# Reshaping a nanobody interface around a target tyrosine

A tyrosine at the end of a helix, flanked by two acidic residues, marks the site studied here on a gamma-glutamylcyclotransferase family protein from Cyclobacterium. The binder is a nanobody. All structures and outcomes come from computation, with none measured in the laboratory.

Target sequence: MAAVGNLFVYGTLRKGFSHPMAKILEERCQYLGTGTIQGRLFDRGPYPVAVLSPDPEHFVHGDVYALSTEERMLALMDDYEGVGEWLKTGVRFERKQIRVVLADGSRTTAWAYLHSGYTDHFVPIPGGDYLAFKRR

Starting nanobody, numbered sequentially along its chain: QVQLVESGGGLVQAGGSLRLSCAASGYDFGGNFMGWYRQAPGKERELVAGIFRKLGITYYADSVKGRFTISRDNAKNTVYLQMNSLKPEDTAVYYCAAWTRGGGIPDYWGQGTQVTVSS

A model of the two together, with the target as the first chain:
């Protein structure tokens, strides 16, 4: 039994970016639409980072893909995100399974890359929408 | 300090081939992405081909699919771009690029190598 996992992306890998990994997702995975998670989004300069939040008024907007080959794609994403490494931006990504609310109101589970640490000194992105933030 | 050194550019007639090399030094790239961008006169830099080290997963722009092949020699920290069936539209400065960890844009760029395809 091979489960096809979902991936939630909220930053530079969102649909419409010209980044090579975003292009790979668009070419090789099924786009399921936009979605939100209960969390907060922070700007770190080259990319944003998200954390989960217990506050139901906190949302992070993203895109959801169904992965074509979950194990291979997750290995690629783990490598790309530098999972487990402390990055120059003070971020360390962990891959977690989370609940996503899709644009049609339905719920699904997806993998996401979240910061594992404190955010006290991070600059928040109000509204939790990186695409809206970058258009400014 | 990380350096990316391109080689293999030059002048070639349409239909011909070139092989570009990019040697990385000074830092362990681990499982990072390496690739090639190009910039034609008056145009923005565009991603042409890339390779993700661990799984060997590749990306190609539509304009080069079937003609260009990216490969990597991990022992030498080198990537190659084999360019076949070259067209005048492929004329550009080709830049090697690399990421070390995370992020949405390359951390390092080479100085570029000119490729000119004459008709």
């Amino acid at each position: 039994m091979a489960a096809v996992g979902n991936l939630f992306v909220y930053g530079t890998l969102r649909k419409g970016f010209s980044h090579p990994m975003a292009k790979i997702l668009e070419e090789r995975c099924q786009y399921l639409g936009t979605g939100t998670i209960q969390g907060r989004l922070f700007d770190r300069g080259p990319y944003p980072v998200a954390v989960l939040s217990p506050d139901p008024e906190h949302f992070v907007h993203g895109d959801v893909y169904a992965l074509s080959t979950e194990e291979r794609m997750l290995a690629l994403m783990d490598d790309y995100e530098g999972v487990g490494e402390w990055l120059k931006t003070g971020v360390r990504f962990e891959r977690k399974q989370i609940r996503v609310v899709l644009a049609d109101g339905s719920r699904t589970t997806a993998w996401a890359y979240l910061h594992s640490g404190y955010t006290d000194h991070f600059v928040p992105i109000p509204g939790g929408d990186y695409l809206a933030f970058k258009r400014r | 300090q990380v350096q990316l050194v391109e080689s293999g550019g030059g002048l070639v007639q349409a239909g011909g081939s070139l092989r570009l090399s990019c040697a990385a030094s000074g830092y362990d790239f681990g499982g990072n992405f390496m690739g090639w961008y190009r910039q034609a006169p008056g145009k923005e830099r565009e991603l042409v081909a890339g390779i993700f080290r661990k799984l060997g997963i590749t990306y190609y722009a539509d304009s080069v699919k079937g003609r260009f092949t990216i490969s990597r020699d991990n022992a030498k920290n080198t990537v190659y771009l084999q360019m076949n069936s070259l067209k005048p539209e492929d004329t550009a400065v080709y830049y090697c690029a690399a990421w070390t960890r995370g992020g949405g844009i390359p951390d390092y760029w080479g100085q570029g190598t000119q490729v000119t395809v004459s008709s």

Initially, the nanobody's CDR3 backbone hydrogen-bonds to that tyrosine, Tyr80, while CDR1 meets target Pro20 and CDR2 covers target Ile24 and Leu76. Each variant is built from and compared with the incumbent, the best design so far.

## 1. F33L

Phe33 in CDR1 rests against target Pro20. Replacing it with leucine brings a large predicted gain, and this variant becomes the incumbent.

Leu33 keeps that contact and reaches target Tyr80, while binder Tyr37 gains a hydrogen bond to the backbone of target Ser18. In this background, the smaller side chain may let the nanobody settle more favorably.

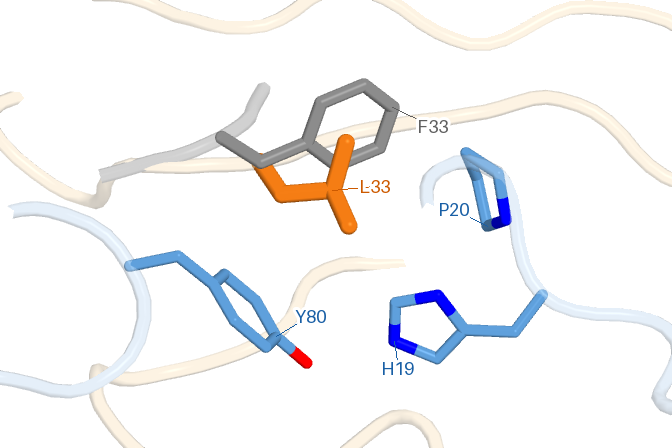
F33L beside target His19, Pro20 and Tyr80, with the old side chain gray, the new one orange and target residues blue. The close-ups each come from a single predicted structure, whose polar contacts are dashed; only those that persist from model to model count as bonds in the text.

## 2. G102R

Gly102 in CDR3 shares a backbone hydrogen bond with target Tyr80. The arginine variant is predicted to bind worse and is dropped.

Arg102 lies against target Tyr47, Tyr80 and Phe93, hydrogen-bonds to Tyr10 and forms a salt bridge with Glu81. These attractive contacts do not explain the loss, although binder Asn32 gives up a hydrogen bond to target Tyr80.

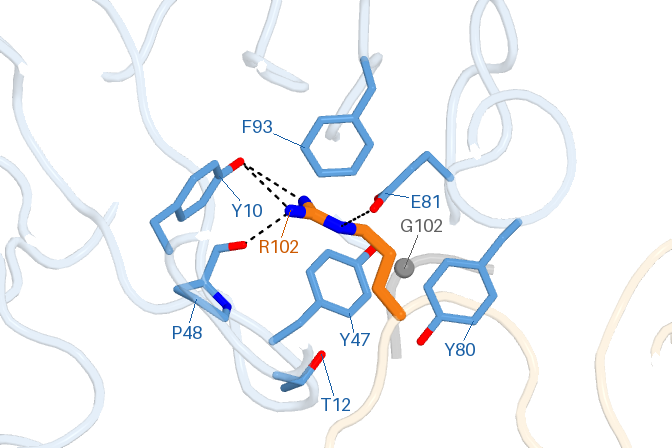
G102R among target Tyr10, Tyr47, Tyr80, Glu81 and Phe93, with the old binder laid onto the new pose.

## 3. L33I and G102L

Binder Leu33 touches target Pro20 and Tyr80, and Gly102 bonds to the latter's backbone. Changing both gives a predicted loss, so the incumbent stays.

Ile33 keeps the same partners, and Leu102 reaches target Tyr47, Glu81 and Phe93. Binder Leu47 loses target His19, suggesting a shift in fit that cannot be assigned to either mutation.

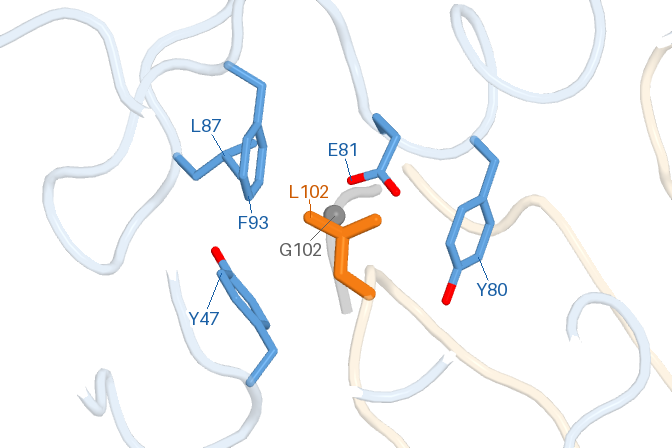
G102L near target Tyr47, Tyr80, Glu81 and Phe93.

## 4. N32S and G104P

Asn32 in CDR1 hydrogen-bonds to the backbone of target Asp79 and Tyr80, while Gly104 in CDR3 only grazes the surface around Thr12 and His19. The variant is predicted to bind far worse and is discarded.

Ser32 loses those bonds, probably because it is too short. Pro104 meets target Thr12 and Pro46, but its ring restricts the backbone and may distort the loop.

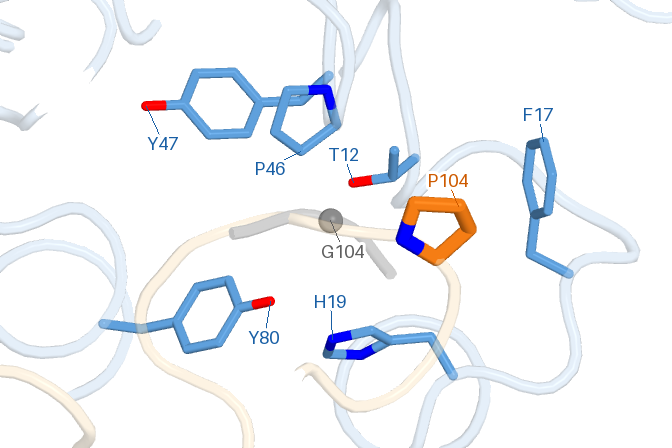
G104P near target Thr12, His19, Pro46 and Tyr80.

## 5. I57W and W99N

Ile57 in CDR2 contacts target Leu76. Trp99 in CDR3 covers target His19 and Pro20 and hydrogen-bonds to the histidine. A large predicted loss follows, and neither mutation is kept.

Trp57 spreads across target Ile24, Arg28, Met73 and their neighbors, but Asn99 hardly reaches His19. The added surface in CDR2 may fail to repay the lost aromatic cover, or may itself crowd the interface.

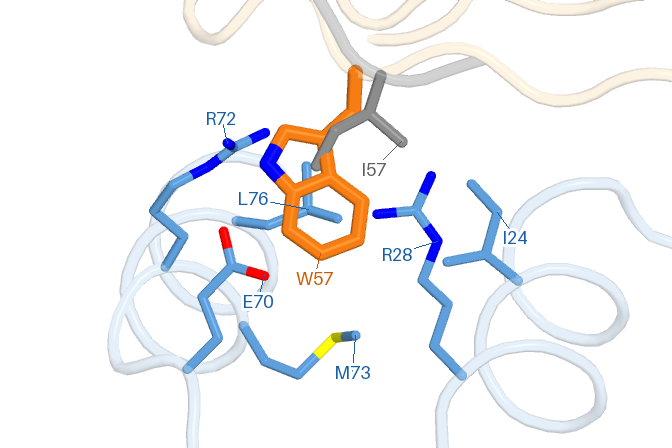
I57W against target Ile24, Arg28, Arg72, Met73 and Leu76.

## 6. F52D and T100E

Phe52 in CDR2 lies on target Pro20, Met21, Ile24 and Leu76, whereas Thr100 in CDR3 has no consistent partner. This variant is predicted to bind better and takes over as incumbent.

Glu100 forms a salt bridge with target Lys88, a plausible source of the gain. Asp52 retains only the Leu76 contact and sits near the like charge of target Asp79, but binder Lys54 now pairs with that acid, and Leu33 reaches target Met21. Whether Asp52 helps or is merely tolerated is unresolved.

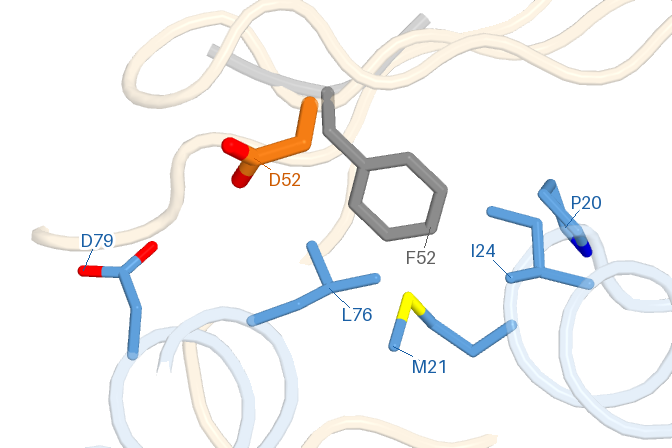
F52D beside target Pro20, Met21, Ile24, Leu76 and Asp79.

## 7. G50L, I57V and R101L

In CDR2, Gly50 brushes target Pro20, and Ile57 contacts Ile24 and Leu76. Arg101 in CDR3 forms salt bridges with target Asp79 and Glu85. The predicted loss is large, and the incumbent stands.

No reliable pose emerges, so the new contacts are unknown. Removing a positive charge from an acidic patch is one likely cost, although the CDR2 mutations may contribute.

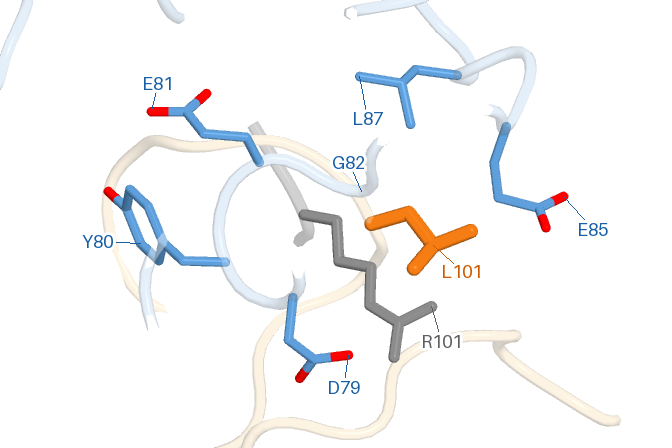
R101L with target Asp79, Tyr80, Gly82 and Glu85.

## 8. L33F and G104L

Binder Leu33 contacts target Pro20, Met21 and Tyr80, and the Gly104 backbone now hydrogen-bonds to target His19. The pair is predicted to bind far worse and is set aside.

Phe33 adds contacts with target His19 and Ile24. Leu104 meets target Thr12 and Phe17, but both it and binder Trp99 lose their hydrogen bonds to His19. As in variant 4, the loop may need glycine's small size or flexibility.

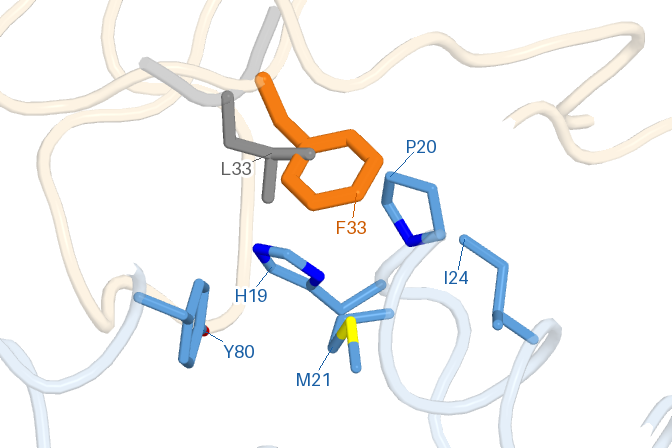
L33F among target His19, Pro20, Met21, Ile24 and Tyr80.

## 9. G103H

Gly103 in CDR3 makes a backbone hydrogen bond to target Tyr80. Histidine produces a predicted loss, leaving the incumbent in place.

His103 touches target Tyr47 and Phe93 and hydrogen-bonds to Glu81, but the Tyr80 bond disappears. Binder Glu100 and Arg101 also lose some packing, which suggests that fitting the ring here disturbs its neighbors.

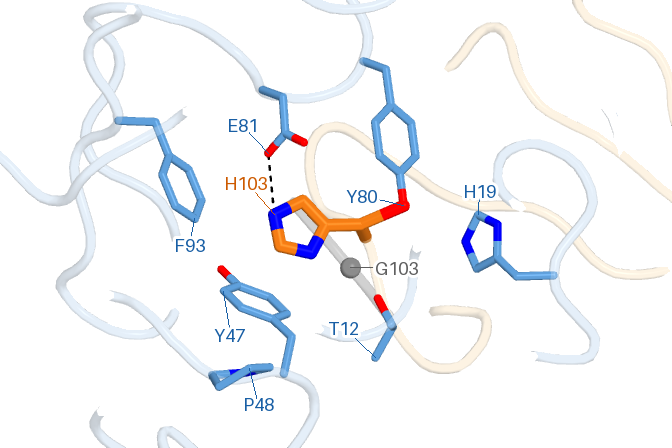
G103H near target Tyr47, Tyr80, Glu81 and Phe93.

## 10. T58N and G104D

Thr58 in CDR2 and Gly104 in CDR3 make backbone hydrogen bonds to target Arg28 and His19, respectively. The variant is rejected with a large predicted loss.

Asn58 preserves its bond. Asp104 trades the His19 bond for a salt bridge with target Lys134 and contact with Thr12. Suspicion again falls on replacing the glycine, though that change is not isolated.

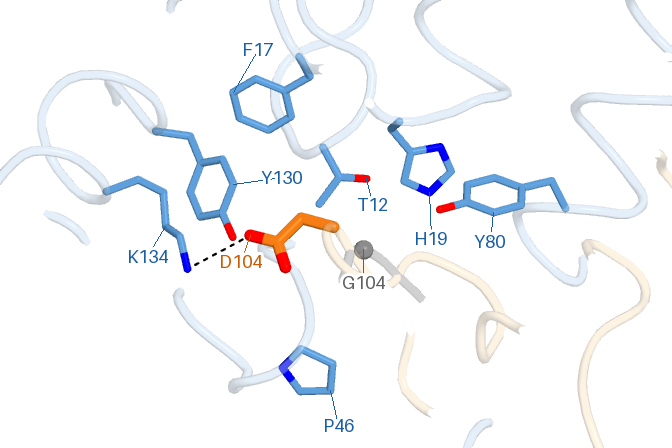
G104D near target Thr12, His19 and Lys134.

## 11. K54R

Lys54 in CDR2 forms a salt bridge with target Asp79. With arginine, predicted binding is essentially unchanged, and the incumbent keeps lysine.

Arg54 makes the same bridge, so either positive side chain appears to serve.

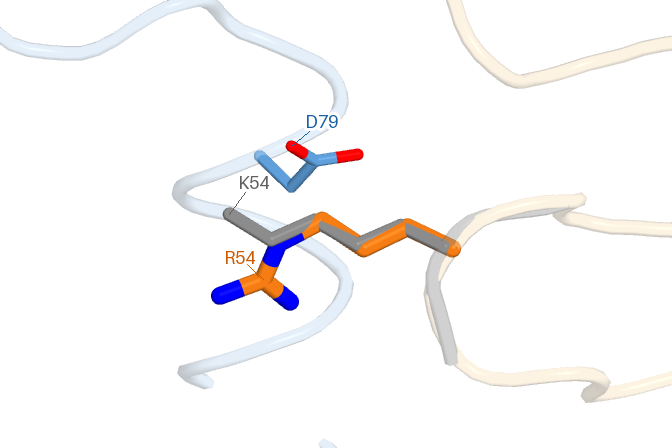
K54R beside target Asp79.

## 12. G50L, L55I and G102R

Binder Gly50 skims target Pro20, Leu55 touches Ala75 and Leu76 while its backbone bonds to Arg72, and Gly102 bonds to target Tyr80. The combination is predicted to bind worse and is not retained.

Leu50 presses on target Pro20 and Ile24, Ile55 loses the backbone bond, and Arg102 again pairs with target Glu81. Binder Leu47 leaves Pro20 and binder Leu33 leaves Tyr80, so added bulk at position 50 may displace existing packing.

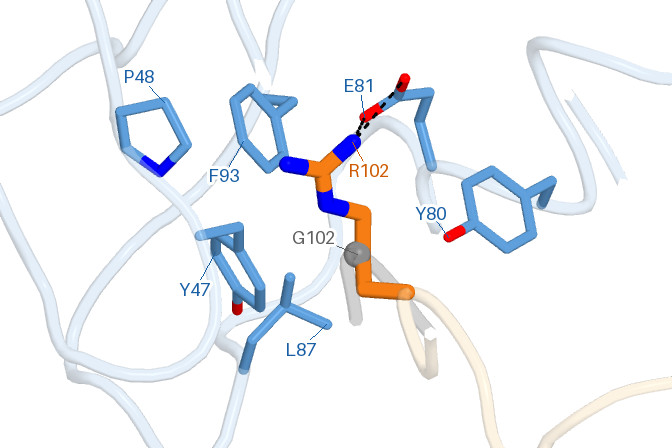
G102R among target Tyr47, Tyr80, Glu81 and Phe93.

## 13. D52E and G104D

Binder Asp52 touches target Leu76 near Asp79, and Gly104 bonds to target His19. The result is a large predicted loss, and both mutations are dropped.

Glu52 remains near the same like charge. Asp104 touches target Phe17, with neither the His19 bond nor a salt bridge. The recurring loss supports the inference that position 104 has little tolerance for a side chain.

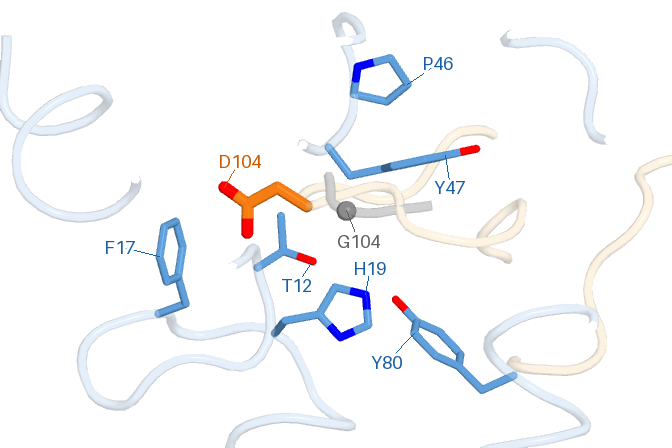
G104D near target Thr12, Phe17, His19 and Tyr80.

## 14. L33N, W99M and G103A

Binder Leu33 covers target Pro20, Met21 and Tyr80. In CDR3, Trp99 covers target His19 and Pro20, and Gly103 bonds to Tyr80. This variant is predicted to bind far worse, so the incumbent remains.

Asn33 holds only Met21, Met99 keeps its packing but loses the His19 hydrogen bond, and Ala103 preserves the backbone bond. Placing polar asparagine on a hydrophobic patch is a plausible cost, though the effects cannot be separated.

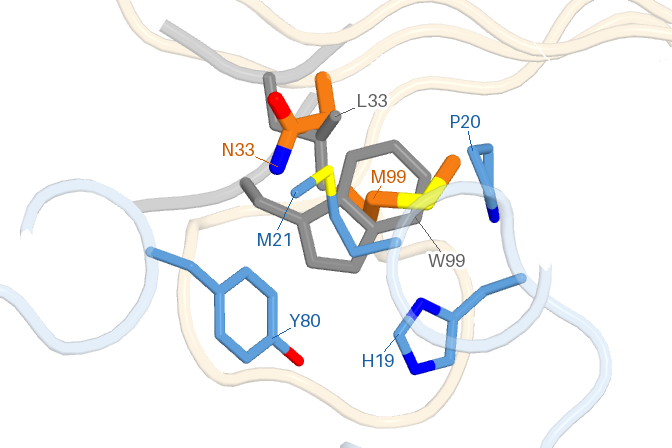
L33N and W99M beside target His19, Pro20, Met21 and Tyr80.

## 15. L33F, G102R and G103H

Binder Leu33 sits on target Pro20, Met21 and Tyr80, while Gly102 and Gly103 both bond to that tyrosine through their backbones. Together the mutations yield a predicted gain and a new incumbent.

Phe33 extends to target His19 and Leu76. Arg102 lies among target Tyr47, Tyr80 and Phe93, pairs with Glu81, and hydrogen-bonds to Tyr10 and the Pro48 backbone. His103 now rests on target Pro46 and Tyr47.

Each mutation has appeared in a predicted loss, and G102R and G103H each did so alone, although G102R was tested in an earlier incumbent. Perhaps arginine occupies the aromatic, acidic pocket and steers histidine to a better place beside it. The gain belongs to the combination.

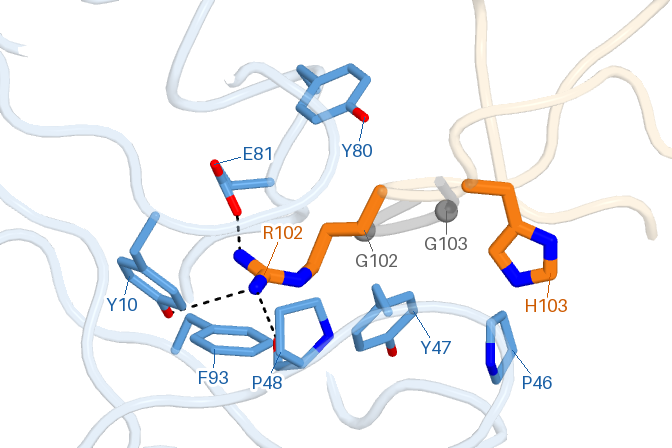
G102R and G103H among target Tyr10, Pro46, Tyr47, Tyr80, Glu81 and Phe93.

## What this target favors

Variant 15 is the best overall and is predicted to bind far better than the start, with a confidently modelled interface. It carries F52D, T100E, G102R and G103H, and position 33 has returned to phenylalanine.

Final nanobody: QVQLVESGGGLVQAGGSLRLSCAASGYDFGGNFMGWYRQAPGKERELVAGIDRKLGITYYADSVKGRFTISRDNAKNTVYLQMNSLKPEDTAVYYCAAWERRHGIPDYWGQGTQVTVSS

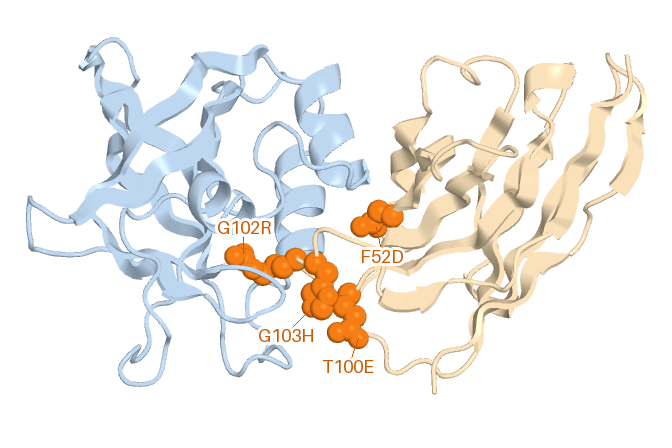
The final complex, with the target pale blue, the binder pale orange and side chains that differ from the start as orange spheres.

The predictions favor hydrophobic cover over target His19, Pro20, Met21 and Tyr80, supplied by binder Trp99 and by leucine or phenylalanine at position 33, depending on the surrounding sequence. Binder Leu55 and Ile57 cover target Leu76, while Asn32 hydrogen-bonds to target Asp79.

They also favor complementary charges: binder Glu100 facing target Lys88, and Arg101 facing target Asp79 and Glu85. Arg102 suits the aromatic pocket around target Glu81, but gives a predicted gain only alongside binder Phe33 and His103.

The predictions argue against small polar residues at binder positions 33 and 99, leucine at 50 or 101, and above all replacing Gly104, though each warning rests on variants with several mutations. Extra contacts alone are a poor guide here, because a new side chain must also fit with its neighbors.